The starting design was a 74-residue, three-helix minibinder against dephospho-CoA kinase from a Chlamydiia bacterium. Every structure and binding outcome described here was computed, not measured.

Target: MKKIAVTGAFGSGKSTLCQVLKELGADVVDADSIGHKLLEGQDREAVIKLLGPEIVTGDRIDRRKVAEIVFNNPKKLKALEQILHPHIIENIKQASVHSNLFVAEIPLLFETGWDQWFDLTVCVTRNLSKAHPEYAKRMANQFPQTIKAEKSDIVIENNGSLKQLKTKAKQLYKEISRHV

Starting design: MRELFEEFIKALKKLLKDPSSENMENARNAFEYFRMMVYDNKEDDDLSPEMLEAFQQFERKFNFIMWAFGKEDD

Computed backbone of the complex, before any changes:
Amino acid sequence: MKKIAVTGAFGSGKSTLCQVLKELGADVVDADSIGHKLLEGQDREAVIKLLGPEIVTGDRIDRRKVAEIVFNNPKKLKALEQILHPHIIENIKQASVHSNLFVAEIPLLFETGWDQWFDLTVCVTRNLSKAHPEYAKRMANQFPQTIKAEKSDIVIENNGSLKQLKTKAKQLYKEISRHV
Amino acid sequence: MRELFEEFIKALKKLLKDPSSENMENARNAFEYFRMMVYDNKEDDDLSPEMLEAFQQFERKFNFIMWAFGKEDD
């Protein structure tokens, strides 16, 4: 049994990499999707009590309304995280129980400290798609590595074609499956 | 530093009003530029304790917004 975490910024390609690993035979879960399911299941009533019934549109929690409320209320944001985060990692661990090769997609892997539970960490990186002149002037061509890449065991750069990313995912699978 | 913070806050507020893929990418880029300035280069003379605390509060808000508008699990 091997536990792999995949992280990266929004739009880096981590979901594409994880999908290829799933197609090759890994058991894959997505921390964000688990969190969304908790809102409509296990944690629904606690979240509505915390944030108020106005967050419900139809029969579902409106995540835009949740975001707007917590944007202006850091105490409620912290309380919401204290409800969700323990259950997210618990669900990730339960999903791994019968897996030979387990992969979890976790954007906030290091921010939560959940990296310590995994055997191997992978970061998918992509060059910034837009640069602001003000930022470039301040940095004077100093673009330090992201914290995620520096802390990860493996870095997968996604700066080419979709086919090239899929090839890198297949190579990663060969490497991680050798030690299962 | 103040200019990058204001740019990040503008991008984040725009994302809240319109959670399009373009606005999510713009907010991510603005956040990454500002975070690089704050966390990877703590020796910057422009960084005050108040600014670092404010950044950490907005970092938490940014992470939540990106989660809230992220993809649904099928």

The binder's third helix made the most extensive contacts, setting Phe64 in a hydrophobic patch around the target's Val70, Leu77 and Leu80, and Trp67 against the target's Asp32, Gly35, His36 and Leu39. The first helix leaned on the target's Phe71, while the second lay along its Phe10, Leu128 and Tyr135. Each new design added binder substitutions to the best so far, called the working design.

## Design 1: L16G, D46S

Leu16, in the first helix, had rested on the target's Ala67, Glu68 and Phe71; loop residue Asp46 had no lasting contact. Given these substitutions, the variant was expected to fall short of the starting design in binding. It could not be placed reliably on the target. Glycine probably both removed packing and loosened the helix.

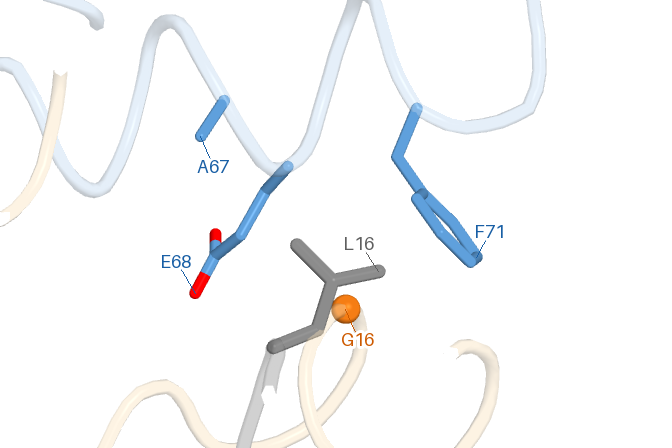
L16G near the target's Ala67, Glu68 and Phe71, with the old side chain gray, the new one orange and target residues blue. In every panel, a dashed line is a polar contact in that particular model; the description keeps to bonds found in a majority of the models.

## Design 2: E7N, N63S, D73N

Glu7 had hydrogen-bonded to the target's His132, Asn63 had lain against its Leu108, and Asp73 had grazed its Ser33. The changes were predicted to hurt binding badly. No dependable pose emerged, although the shorter side chains at 7 and 63 may have failed to reach their partners.

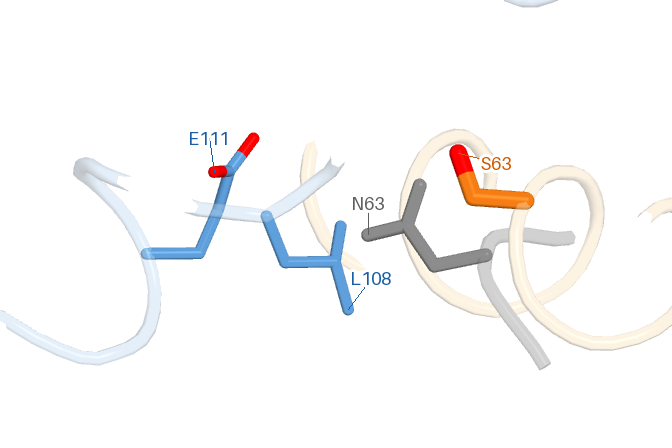
N63S beside the target's Leu108 and Glu111.

## Design 3: L16Y, E25K, F64V

These substitutions replaced Leu16 by the target's Phe71, Glu25 with its hydrogen bond to the target's Ser129, and Phe64 in the hydrophobic patch. Modelling indicated impaired binding, and the pose was uncertain. Valine, smaller than phenylalanine and less suited to helices, plausibly left the patch underfilled.

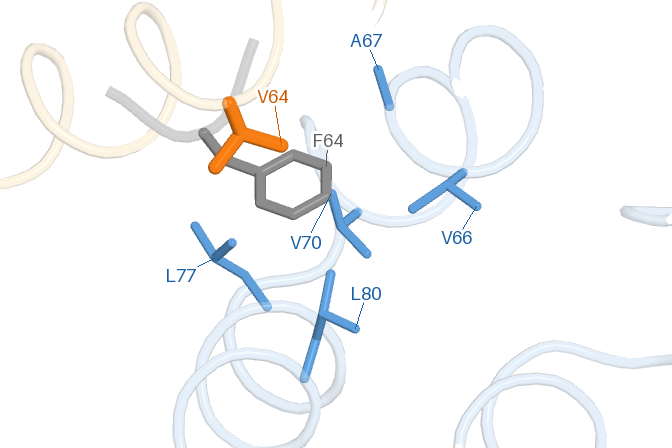
F64V with the target's Val66, Ala67, Val70, Leu77 and Leu80.

## Design 4: E7L, F69Y

Glu7 had supplied the hydrogen bond to the target's His132, and Phe69, in the third helix, had lain against its Arg64. Following these substitutions, the target was predicted to be bound far worse. With no trustworthy pose, it was unclear whether the lost carboxylate or the added hydroxyl mattered more.

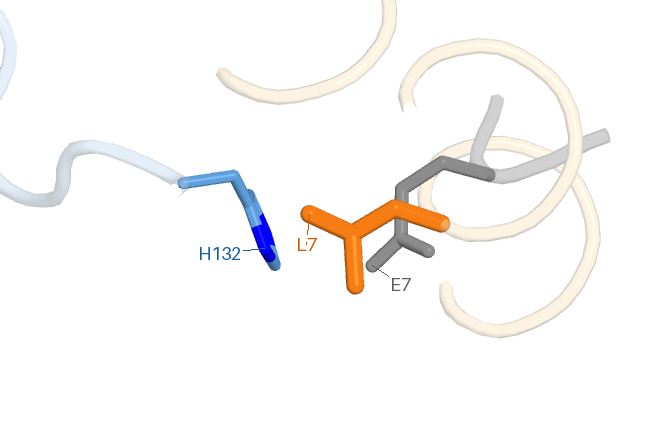
E7L near the target's His132, with the variant laid onto the earlier design's pose.

## Design 5: A68E, G70A, E72D

Ala68 had made a backbone hydrogen bond to the target's Arg63. In the following loop, Gly70 had no stable partner, while Glu72 formed salt bridges with the target's Arg60 and Arg63. The variant was expected to fall far short of the working design. It found no reliable pose; one possibility was that position 68 lay too near nonpolar surface to accept a charge.

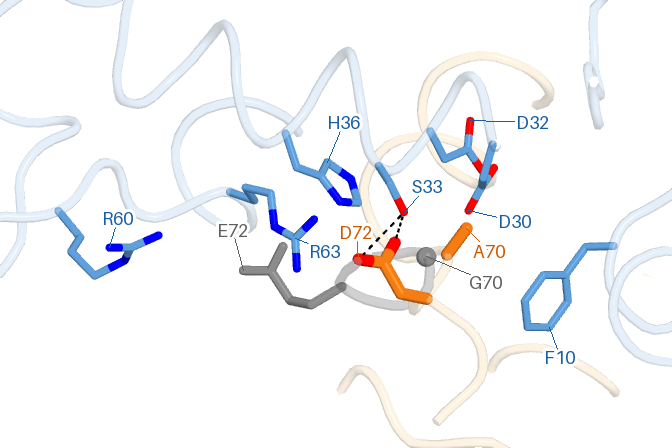
E72D and G70A among target residues including Asp32, His36, Arg60 and Arg63.

## Design 6: R28E, Y39K, A68L

In the second helix, Arg28 had hydrogen-bonded to the backbone of the target's Phe10, and Tyr39 had touched its Ile147. Ala68 had offered only its backbone bond. The changes were predicted to help binding greatly, and this became the working design.

Leu68 kept the backbone bond and nestled against the target's Arg63, Val66 and Ala67, probably filling space that alanine had left empty. Glu28 retained a hydrogen bond to the target's Phe10 and added packing on it and Ala9, while Lys39 formed a salt bridge with the target's Glu150. The binder's Phe64 also shifted from the target's Val66 toward Glu81 and Leu84. No single substitution could be credited.

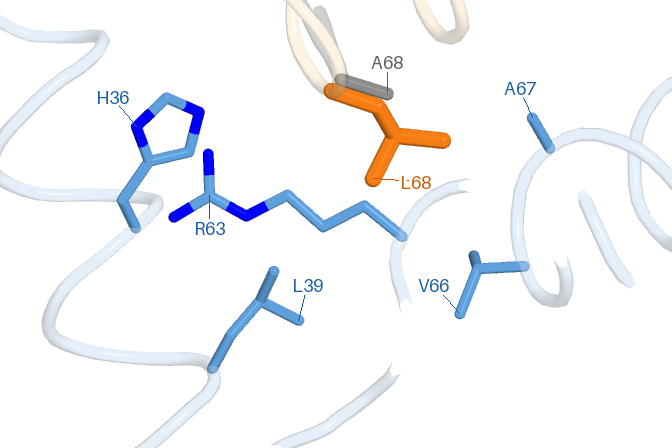
A68L with the target's His36, Leu39, Arg63, Val66 and Ala67.

## Design 7: E7G, R60N

Glu7 had been lying against the target's His132, and the binder's Arg60 had formed a salt bridge with the target's Glu81. The model pointed to weaker binding than the working design's. Gly7 had no lasting contact and Asn60 only brushed the target's Leu77, so losing both long side chains likely explained the decline.

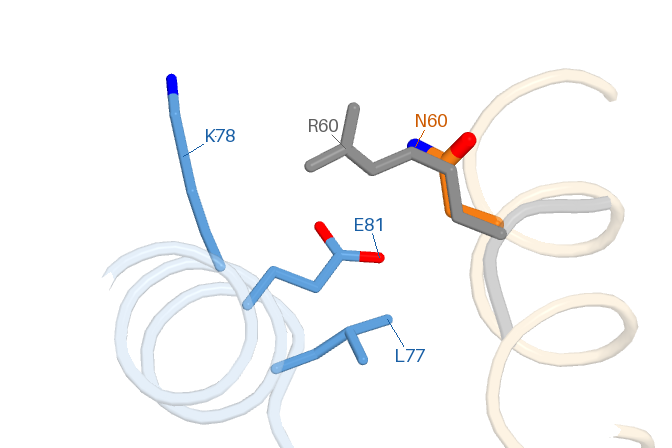
R60N near the target's Leu77, Lys78 and Glu81.

## Design 8: E22Q, I65V, F69L

Glu22 had no regular contact. Ile65 had sat against the target's Ala67, Val70 and Phe71, and Phe69 against its Arg63, Arg64 and Ala67. After these substitutions, the target was expected to be bound much less well. Gln22 stayed free and Leu69 kept the same partners, but Val65 lost the target's Val70, and the binder's Lys13 and Leu16 slipped off Phe71. Smaller side chains may have unsettled the packing of both helices.

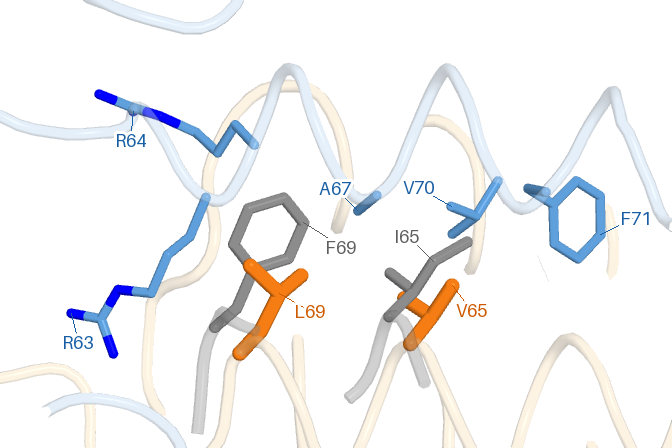
F69L and I65V with the target's Arg63, Arg64, Ala67, Val70 and Phe71.

## Design 9: L4D, K61A, F64G

Leu4 had touched the target's Tyr135, Lys61 had met its Phe71 and Leu77, and Phe64 had filled the hydrophobic patch. The variant was predicted to trail the working design by a wide margin. Asp4 lost its contact, and Ala61 and Gly64 barely reached the target's Leu77, probably leaving much nonpolar surface uncovered.

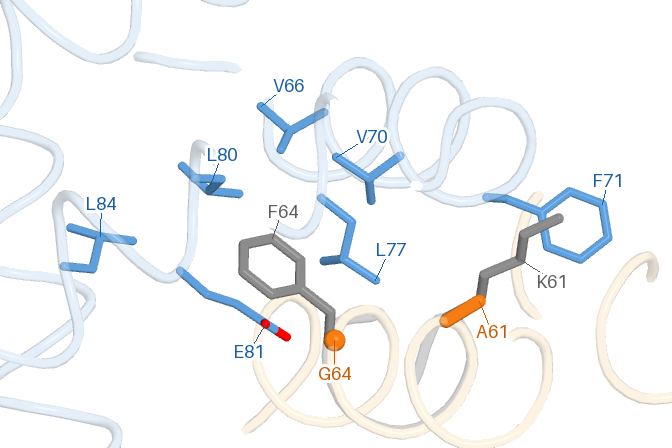
F64G and K61A facing target residues including Val70, Phe71, Leu77, Leu80 and Leu84.

## Design 10: K61I, G70V

Lys61 had lain across the target's Phe71 and Leu77, hydrogen-bonding to the Phe71 backbone, while Gly70 had only skimmed its His36. The changes were predicted to help binding, and were carried forward in a new working design.

Ile61 gave up the hydrogen bond but kept both packing partners, presumably suiting these oily neighbors better than a charged lysine. The binder's Val70 gained contacts with the target's Phe10 and Asp32. Either substitution could have supplied the benefit.

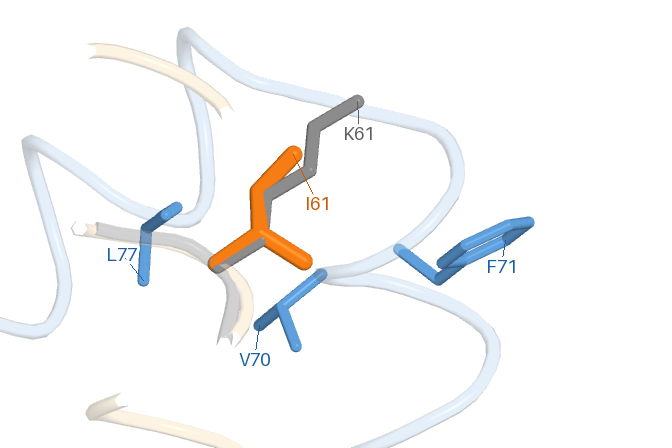
K61I with the target's Val70, Phe71 and Leu77.

## Design 11: L4I, F64A, W67L

Leu4 had rested on the target's His132 and Tyr135, Phe64 had occupied the hydrophobic patch, and Trp67 had spanned the target's Asp32, His36, Leu39 and Leu84. Modelling indicated severely impaired binding, with no dependable pose. Removing two large aromatic anchors at once was the likeliest cause.

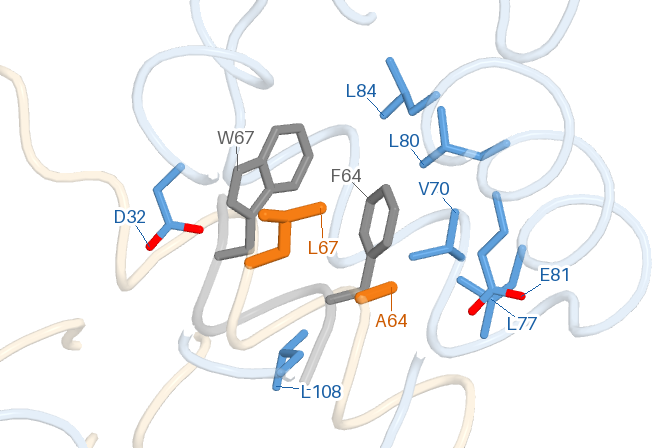
W67L and F64A amid target residues including Asp32, Val70, Leu77, Leu80 and Leu84.

## Design 12: E7Y, E72Y

Glu7 had hydrogen-bonded to the target's His132, and Glu72 had contacted its Ser33 and His36. With these substitutions, the target was expected to be bound about as well as by the working design, which was retained. Tyr7 lay against the target's His132 and Tyr135, while Tyr72 turned to its Arg63 and Arg64, hydrogen-bonding to the latter. The new contacts apparently just balanced those lost.

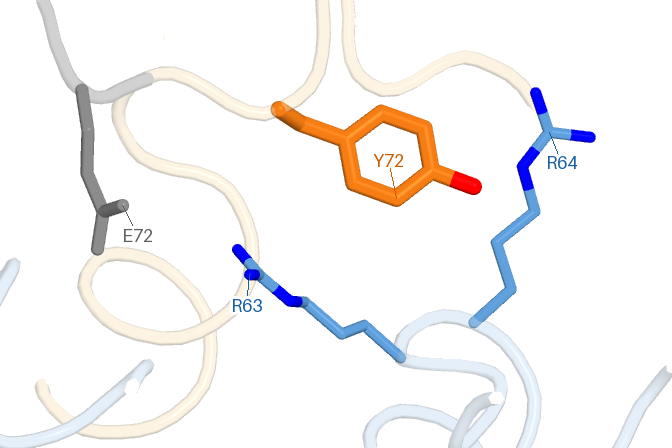
E72Y near the target's Arg63 and Arg64, with the old binder laid onto the new pose.

## Design 13: L4F, W67Q, F69M

Leu4 had touched the target's His132 and Tyr135, Trp67 had packed broadly and hydrogen-bonded to its Asp32 backbone, and Phe69 had covered its Arg63, Arg64 and Ala67. The variant was expected to fall well below the working design in binding. Phe4 traded His132 for the target's Arg138, Met69 lost Ala67, and Gln67 kept only a backbone bond to the target's His36. The missing indole ring probably cost the most.

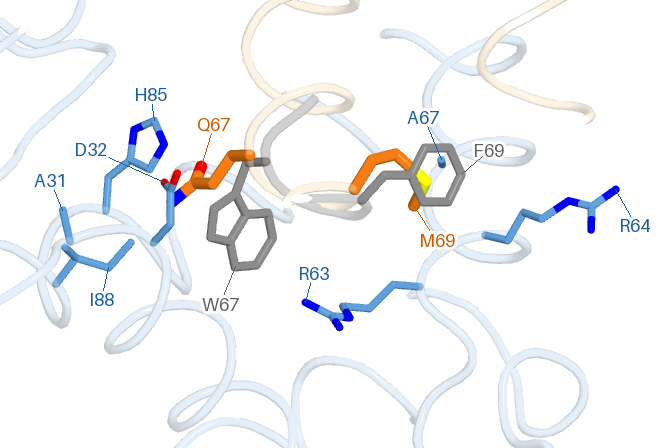
W67Q and F69M with target residues including Asp32, Arg63, Arg64 and Ala67.

## Design 14: N26D, N29D

In the second helix, Asn26 had no persistent contact and Asn29 had grazed the target's Leu128 and Ser129. The changes were predicted to be neutral for binding and were not kept. Asp26 formed a salt bridge with the target's Lys130; Asp29 formed one with its Arg126 and hydrogen-bonded to Ser129. The cost of stripping water from these charges may have cancelled the gain.

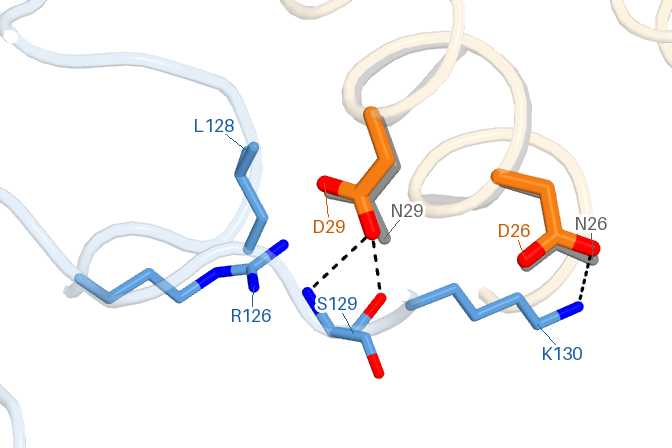
N29D and N26D with the target's Arg126, Leu128, Ser129 and Lys130.

## Design 15: M24K, M37E, L68Y

Met24 had leaned on the target's Phe10, Met37 on its Tyr135, and Leu68 on its Arg63, Val66 and Ala67. The model pointed to much weaker binding. Lys24 still met Phe10, but Glu37 scarcely reached Tyr135, and Tyr68 swung toward the target's Ile88 and Leu108. The binder's Phe64 lost the target's Glu81 and Leu84, suggesting that tyrosine was too bulky for leucine's niche.

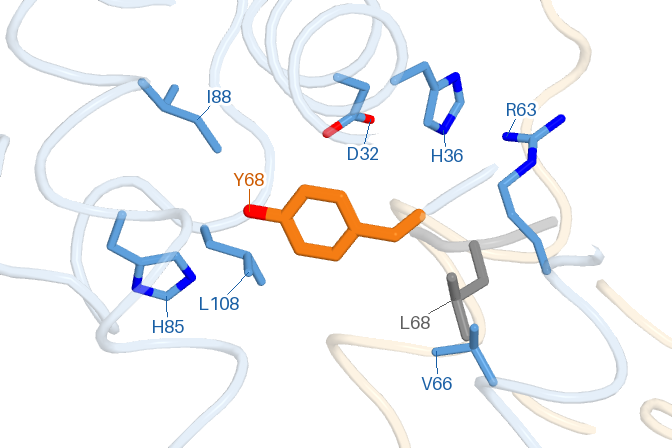
L68Y among target residues including His36, Arg63, Val66, Ile88 and Leu108.

## Design 16: E3Q, K13W

In the first helix, Glu3 had no stable contact and Lys13 had touched the target's Phe71. Following these substitutions, the target was predicted to be bound about equally well, so the working design stood. Gln3 only brushed the target's His132 and Glu134, and Trp13 found no partner beyond Phe71, so its extra bulk seemed to add little.

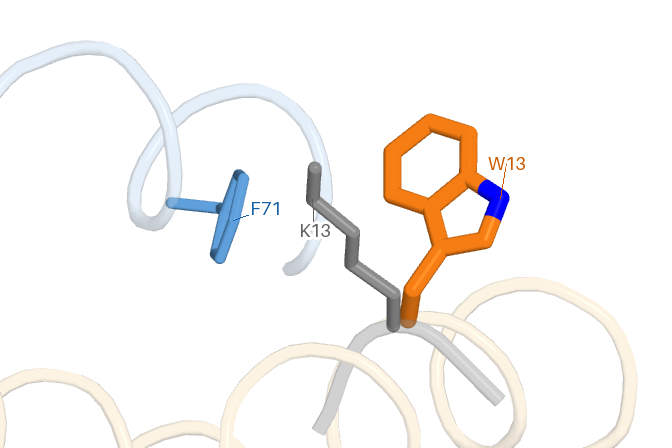
K13W beside the target's Phe71.

## Design 17: L16M, P19I, F64Y

Leu16 had met the target's Ala67 and Phe71, loop residue Pro19 its Arg64, and Phe64 the hydrophobic patch. The variant was expected to fall short of the working design. Met16 and Ile19 kept the same partners. Tyr64 hydrogen-bonded to the target's His85 but lost its Val70 and Leu84, perhaps because satisfying the hydroxyl moved the ring.

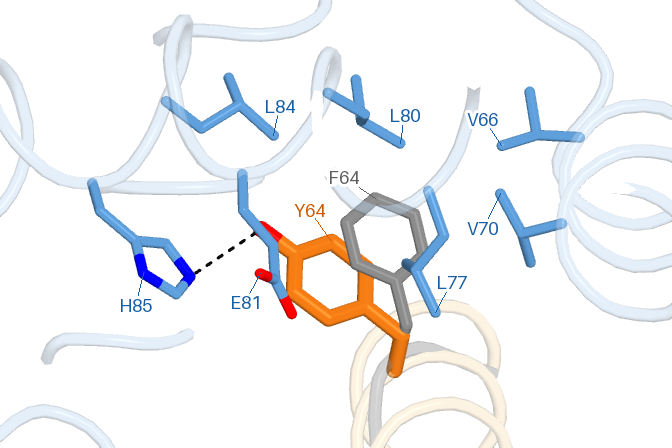
F64Y with target residues including Val70, Leu77, Leu80, Leu84 and His85.

## Design 18: E32A, F64W

Glu32 had lain against the target's Leu128, and Phe64 had again filled the hydrophobic patch. The changes were predicted to hurt binding. Ala32 touched the target's Pro144 instead, while Trp64 gained a hydrogen bond to its Glu81 but lost its Val70. The larger ring may have fitted less snugly, though E32A could also have contributed.

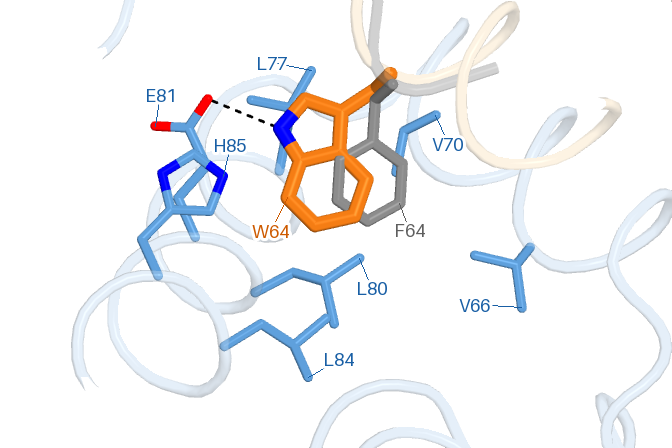
F64W with target residues including Val70, Leu77, Leu80, Glu81 and Leu84.

## The final design

Design 10, carrying R28E, Y39K, K61I, A68L and G70V, was the best overall. It had a confidently modelled interface and was predicted to bind far better than the starting design.

Final design: MRELFEEFIKALKKLLKDPSSENMENAENAFEYFRMMVKDNKEDDDLSPEMLEAFQQFERIFNFIMWLFVKEDD

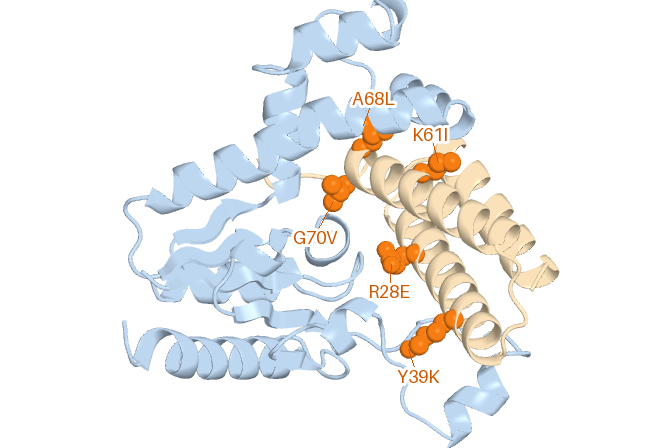
The whole final complex, with the target pale blue, the binder pale orange and side chains that differ from the start as orange spheres.

## What the target wanted

Substitutions always came in groups, so preferences at single positions remained inferences. The predictions favored a closely fitted, hydrophobic third helix: phenylalanine at 64 against the target's Val70, Leu77, Leu80 and Leu84, tryptophan at 67 beside its Asp32 and His36, and leucine at 68 against its Val66 and Ala67. Ile61, Ile65 and Leu16 surrounded the target's Phe71, Phe69 covered its Arg63 and Arg64, and valine at 70 reached its Phe10.

Around this core, the favored design placed the binder's Glu28 at the target's Phe10, Lys39 opposite Glu150, and Arg60 opposite Glu81. Positions 7, 13 and 72 tolerated aromatic residues, and 26 and 29 accepted aspartate, all without predicted gain.

The predictions argued against replacing Phe64 with anything tried, smaller or larger, against shrinking Ile65 or Trp67, and against glutamate or tyrosine at 68. Extra polar bonds did not appear to compensate for poorer packing in the core.